Refining a minibinder against a Babesia thioredoxin domain

The target is a thioredoxin domain-containing protein from the parasite Babesia, possibly one domain of a longer chain. The binding site lies around its Trp-Cys-Lys-Pro-Cys motif and the neighbouring loops. All structures and binding effects described here are computed, and none has been measured.

Target sequence: MVTFGSAVFGGAFRTLLNTQRRYIVKVVKTPEEYEAGLKVKDYALAKFSASWCKPCQKSKVFVEELSDEHPEFHFLEVDVDELPQIADEEGVKSIPMYKIFKHGKVIDIHIGGDKQQLKEVIQKCQPG

Starting binder, 63 residues: QKMKTKEFLVFYGGGKSTLRLSVEVPEDSPAAKRLKLYHEAAKAEFKRRNIPFDENDYKVYEQ

This is the structural model for those sequences.
Amino acid sequence: MVTFGSAVFGGAFRTLLNTQRRYIVKVVKTPEEYEAGLKVKDYALAKFSASWCKPCQKSKVFVEELSDEHPEFHFLEVDVDELPQIADEEGVKSIPMYKIFKHGKVIDIHIGGDKQQLKEVIQKCQPG
Amino acid sequence: QKMKTKEFLVFYGGGKSTLRLSVEVPEDSPAAKRLKLYHEAAKAEFKRRNIPFDENDYKVYEQ
């Protein structure tokens, strides 16, 4: 039996917790990964962002929290500088921008960074 | 490279305030390049007008 409370150092503890969240949102590296990612699950959420976009970086943690709360969605992140052809094909006019897909077809678009609003968009895509 | 004027909106102050701005972009520029120019122009305008803004909580929208 393992006891937790007495052995934790603050710095090491925080580092361990921070590193575990990055595996929930798939950072897309190629157009092929993007297209495949839209069909991994019945639902997909694609976030369009850029490293220089401060509002995009601010939303990163809350999007990771949403991905943990909504396992029925495959969450993708697309850097518009790394994949400019995907950004053009998807008609990206704002970042951060979120597209919601069902069976590979877009069913909703959300622009902006409000967690409550994005949560509501996700919830209305489902009967329950 | 031929340039064109693109208008865009800037939302700030928790979405309560809006600016309509324009910037010159190359005619064949991809969205990523245009969006970067909009973000740069928005921040420059905030500084020029001395508008307090949260750099982590504004957005631009291409018209």

The binder's first helix lies against target Trp52, Val80 and Ile95, while its third strand runs along target Lys93 and Ser94. Each candidate is compared with the baseline, the best design so far. Substituted residues always belong to the binder.

The first candidate changes Glu55, a loop residue resting against target Lys54, to Asp. Computed binding goes down. Asp still touches the lysine, but the binder shifts position, perhaps because the shorter side chain holds its charge less conveniently.

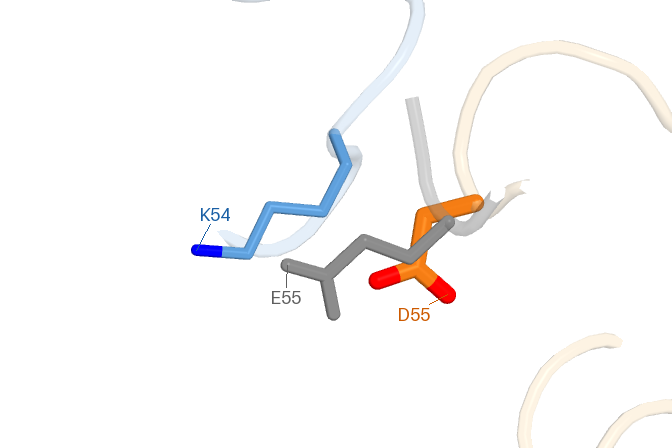
Glu55 to Asp beside target Lys54, with the old side chain gray, the new one orange and target residues blue. In every panel, a dashed line is a polar contact in that particular model; the text follows the consensus of the predictions, so the two can differ.

In the helix, Leu35 packs against target Lys93 and Ile95. Changing it to Ala is predicted to be very harmful, and the binder no longer docks convincingly. A methyl group probably offers too little greasy surface to seat the helix.

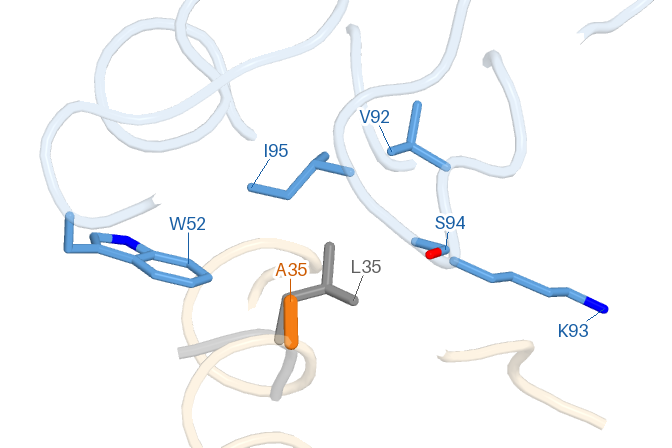
Leu35 to Ala, with target Trp52 and Val92 through Ile95.

Next come Pro30 to Asn, His39 to Tyr and Asn56 to Asp. The helical His39 lies on target Trp52, while the two loop residues only graze the target, Pro30 at Asp88 and Asn56 around Lys54 and Lys58. Computed binding goes up, and all three enter the baseline. Tyr39 keeps the tryptophan contact, adds target Pro55 and hydrogen bonds to the Ile95 backbone. Asn30 meets target Pro84, Asp56 settles against both lysines, and binder Glu62 gains a salt bridge to target Lys93. A larger ring and a complementary charge are plausible contributors, but their shares cannot be separated.

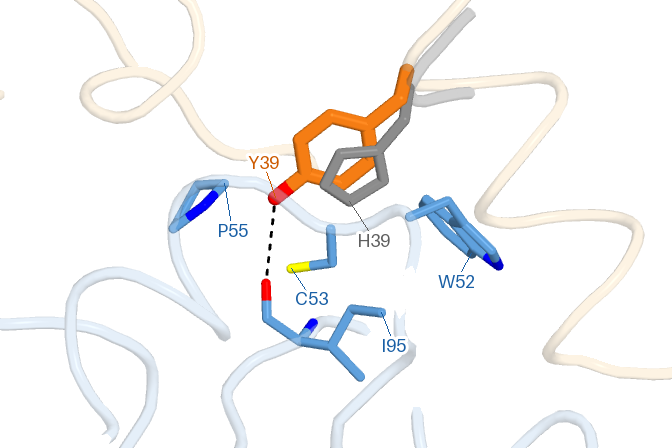
His39 to Tyr, with target Trp52, Cys53, Pro55 and Ile95.

A helix candidate combines Ala31 to Leu, Leu35 to Phe and Tyr39 to Phe. The Ala31 backbone hydrogen bonds to target Asp88, Leu35 touches target Ser94 and Ile95, and Tyr39 makes the contacts just described. Computed binding falls steeply. The new side chains touch more of the target, yet the hydrogen bonds to Asp88 and Ile95 vanish and the binder's strand loses some packing. Added bulk may keep the helix from seating properly.

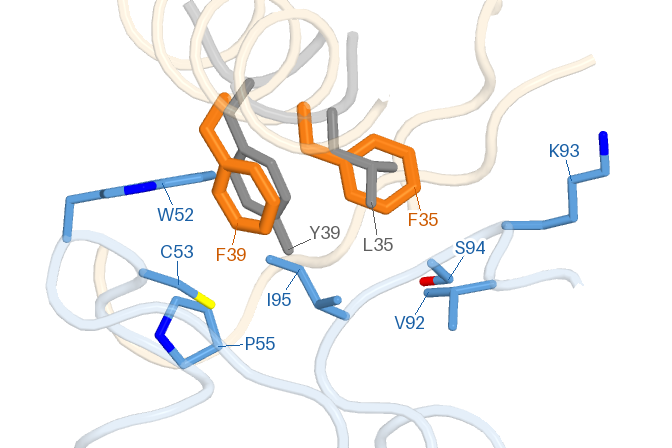
Leu35 to Phe and Tyr39 to Phe, with target Trp52, Pro55 and Val92 through Ile95.

Tyr39 to Phe, at the ring covering target Trp52 and Pro55, is now paired with Asn30 to Leu, next to target Pro84. The pair is predicted to be harmless but no improvement, so the baseline stays. Phe39 trades the hydrogen bond for packing on target Cys53 and Ile95, and Leu30 also reaches target Asp88. The hydroxyl seems dispensable, which points to position 31 or 35 in the previous loss.

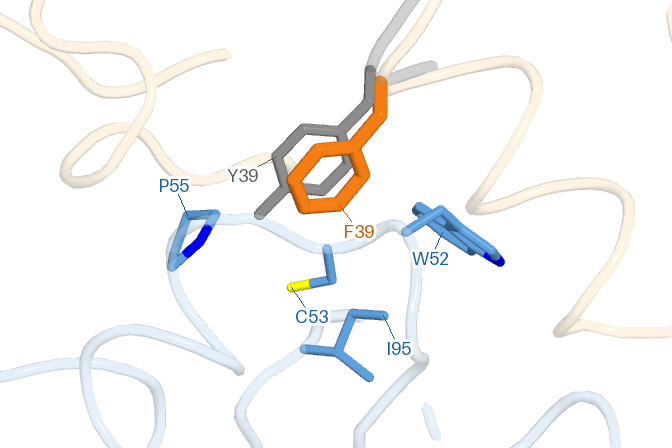
Tyr39 to Phe, with target Trp52, Cys53, Pro55 and Ile95.

On the strand, Glu62 holds target Lys93 through a backbone hydrogen bond, packing and the salt bridge. With Glu62 to Asp, computed binding drops sharply. The backbone bond and packing survive, but the salt bridge does not. Asp has the same charge and one less methylene, so reach appears to matter.

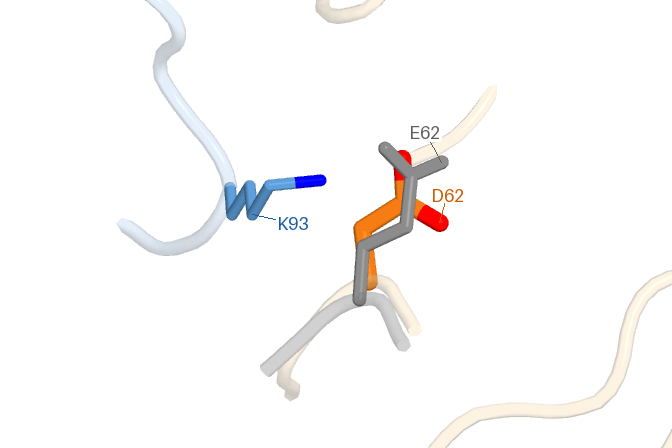
Glu62 to Asp beside target Lys93.

Glu55, which in this baseline only brushes target Lys54 and Pro55, is changed to Ala. This is predicted to be harmful. Ala brushes the same residues, so direct contacts explain little, though the acid may attract the lysine from a distance.

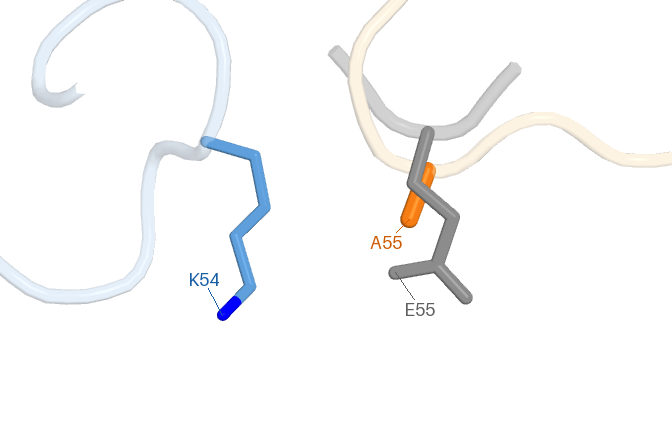
Glu55 to Ala beside target Lys54.

Another candidate takes Ala31 to Ser, Glu55 to Lys and Glu62 to Lys, at positions facing target Asp88, Lys54 and Lys93 respectively. Computed binding goes far down, leaving no reliable bound arrangement. Placing two positive charges opposite target lysines is a likely cause, although Ser31 may contribute.

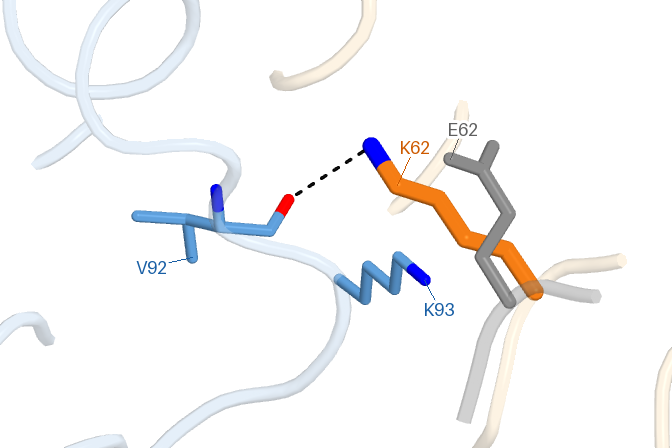
Glu62 to Lys, with target Val92 and Lys93.

The same positions, with the same partners, next receive Ala31 to Leu, Glu55 to Met and Glu62 to Arg. The combination is predicted to be severely harmful, and no dependable complex forms. Arg62 could repel target Lys93, and Leu31 could crowd the start of the helix.

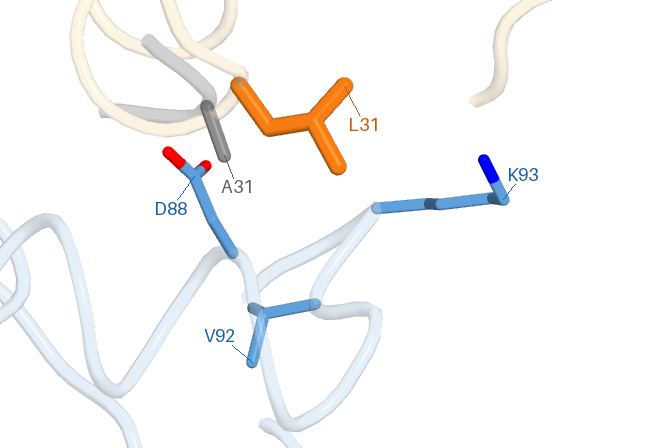
Ala31 to Leu, with target Asp88, Val92 and Lys93.

Ala31 to Lys and Glu62 to Asp alter the residues bonded to target Asp88 and Lys93. Computed binding goes down heavily. Lys31 bonds to the target's Val92 backbone instead of pairing with Asp88, Asp62 keeps only its backbone bond, and binder Tyr39 loses its hydrogen bond. Asp62 alone already costs a great deal, so Lys31 can only be said not to rescue it.

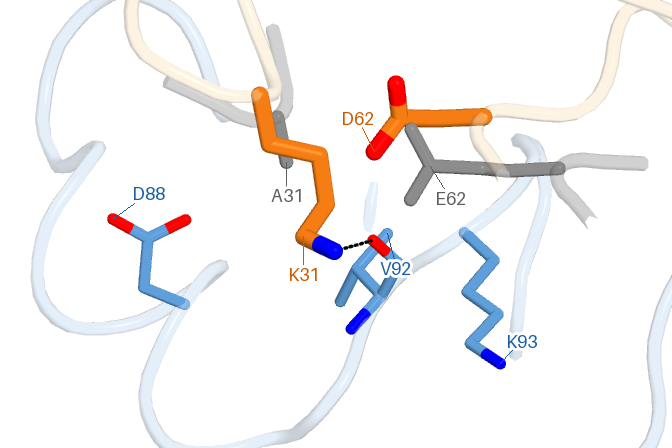
Ala31 to Lys and Glu62 to Asp, with target Asp88, Val92 and Lys93.

Asn30, against target Pro84, now changes to Thr, and Lys59, a strand residue skimming target Gly112 and Gly113, changes to Gln. These are predicted to be helpful and join the baseline. Thr30 keeps the proline contact. Gln59 packs on target Ile95 and hydrogen bonds to Ser94 and the backbone of Ile95 and Pro96. An amide can both donate and accept hydrogen bonds, which suits exposed backbone and makes Gln59 the likelier contributor, though it is not tested alone.

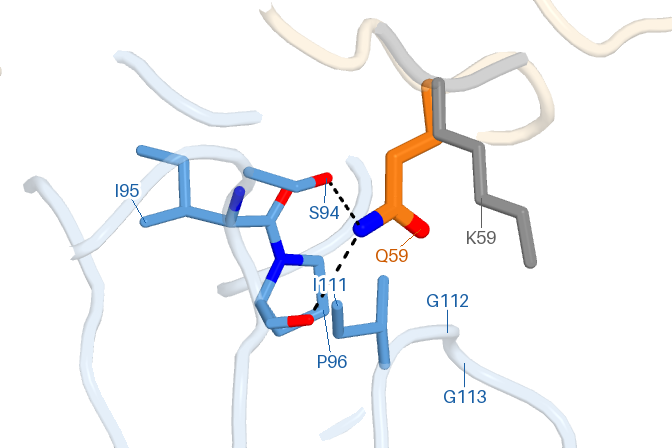
Lys59 to Gln, with target Ser94, Ile95, Pro96 and Ile111 through Gly113.

Glu55 to Val and Glu62 to Arg replace the acids touching target Lys54 and Lys93. Computed binding plunges, and the binder finds no credible placement. Position 31 is unchanged here, so these two substitutions suffice, probably by turning attraction into repulsion.

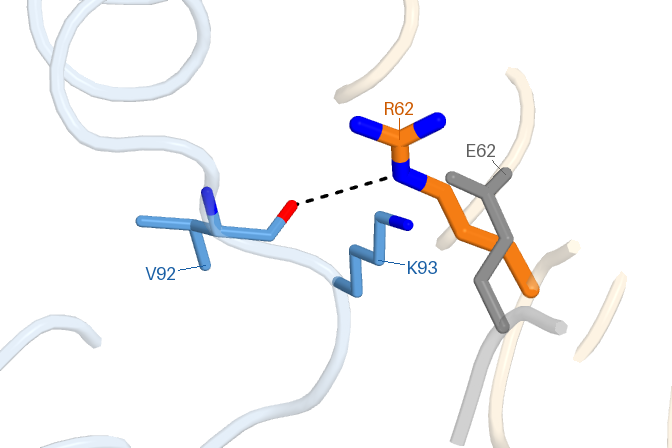
Glu62 to Arg, with target Val92 and Lys93.

Leu35, lying on target Ser94 and Ile95, becomes Trp, while the same lysine partners change, Glu55 to Gln and Glu62 to Lys. The set is predicted to be very harmful, with no trustworthy docking. The charge changes could account for this, so the effect of the large indole remains unclear.

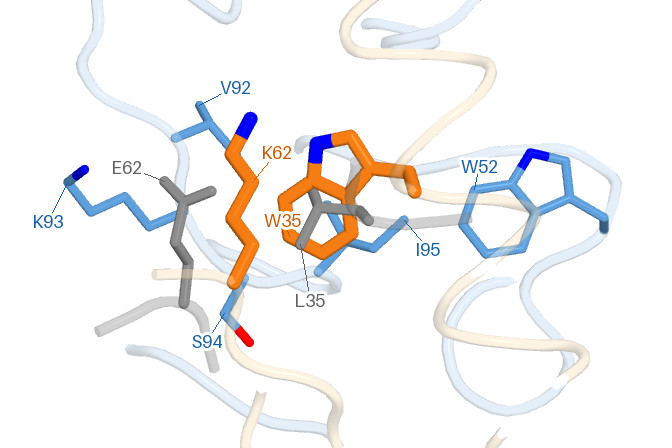
Leu35 to Trp and Glu62 to Lys, with target Trp52 and Val92 through Ile95.

The next candidate has Glu55 to Leu, Tyr58 to Phe and Tyr61 to Asp. Glu55 contacts target Lys54, Tyr58 grazes target Pro55, and Tyr61 spreads from the strand over target Lys93, Ser94 and Ile111. Computed binding goes down. Leu55 and Phe58 keep their predecessors' contacts, but Asp61 retains only Ser94. Uncovering the hydrophobic Ile111 and removing the acid at 55 may both count.

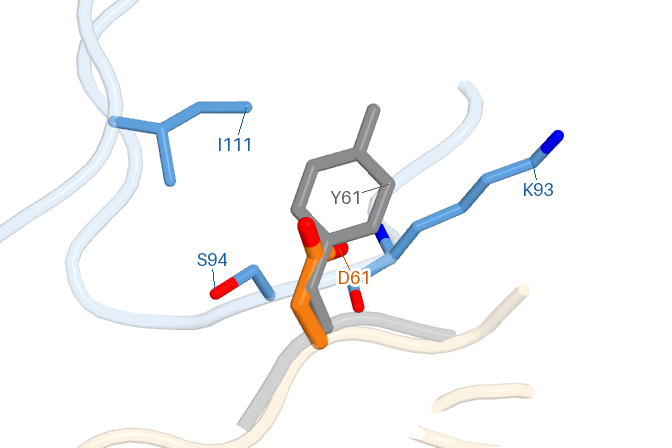
Tyr61 to Asp, with target Lys93, Ser94 and Ile111.

Val60, whose backbone hydrogen bonds to target Ser94, changes to Leu. The substitution is predicted to be helpful and is carried forward. Its own contact is unchanged, while binder Leu35 moves from target Ser94 and Ile95 to Trp52, and binder Tyr58 closes on target Pro55. The contacts give no clear explanation, but Leu60 may act through the binder's internal packing.

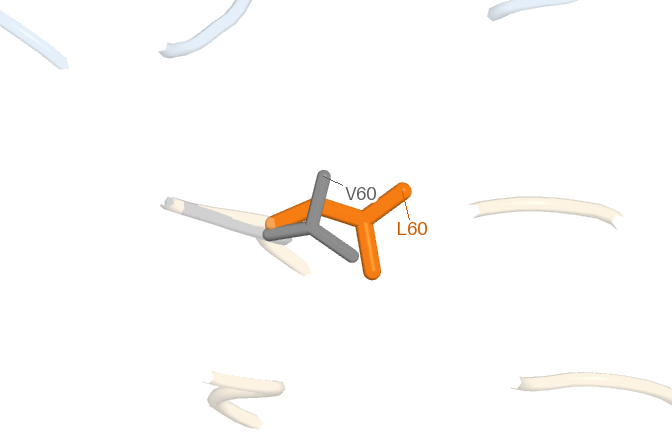
Val60 to Leu, with no target residue near enough to be drawn.

Tyr39 to Arg, Glu55 to Ile and Tyr61 to Lys replace a ring on target Trp52, an acid grazing target Lys54, and a ring on target Ser94 and Ile111. Computed binding goes down by a wide margin. Arg39 still touches Trp52 and Ile55 meets Lys54, but Lys61 loses Ile111, and binder Gln59 loses its bond to the Ile95 backbone. Exchanging aromatic surface for positive charge probably suits this lysine-rich site poorly.

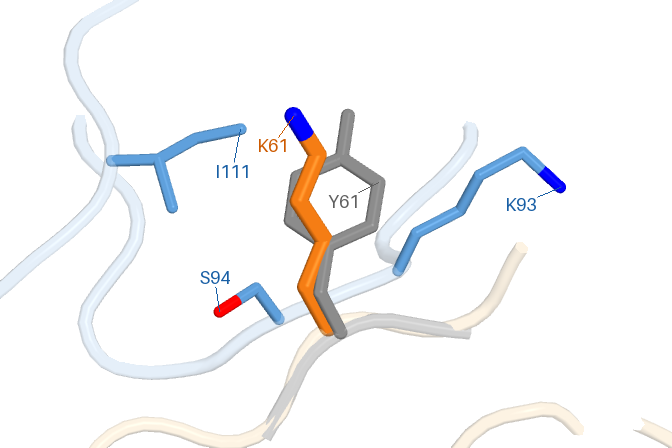
Tyr61 to Lys, with target Lys93, Ser94 and Ile111.

The best design carries Pro30 to Thr, His39 to Tyr, Asn56 to Asp, Lys59 to Gln and Val60 to Leu. Its computed binding is far above that of the start, and its interface is modelled with confidence.

Final binder: QKMKTKEFLVFYGGGKSTLRLSVEVPEDSTAAKRLKLYYEAAKAEFKRRNIPFDEDDYQLYEQ

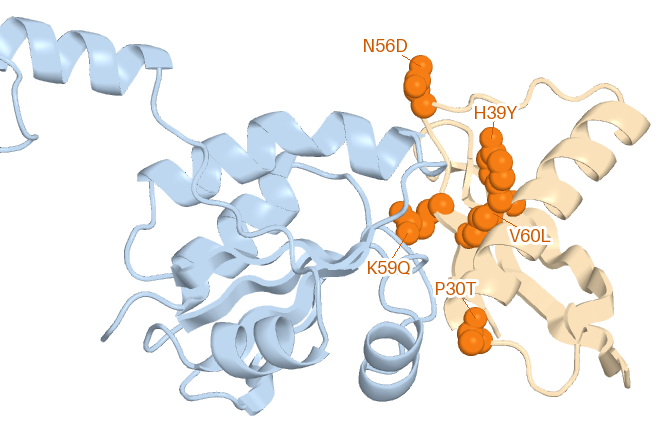
The final complex, with the target pale blue, the binder pale orange and side chains that differ from the start as orange spheres.

Against this target, the predictions favor a helix that covers target Trp52, with a medium hydrophobic side chain such as Leu at 35 and an aromatic ring at 39. They favor keeping Ala31, whose backbone bonds to target Asp88, although its replacements are only tested alongside other changes. Along the strand, they favor Gln59 for hydrogen bonds to target Ser94 and Ile95, Leu60 with its backbone bond to Ser94, and Tyr61 over target Ile111.

The target's lysines appear to want acids: Glu62 at Lys93, Glu55 near Lys54 and, less certainly, Asp56 at Lys58. The predictions argue against shortening either glutamate, removing the charge at 55 or shrinking Leu35. On the evidence of combined substitutions, they also disfavor positive charge opposite the lysines, extra bulk at 31 and 35 together, and giving up the rings at 39 and 61.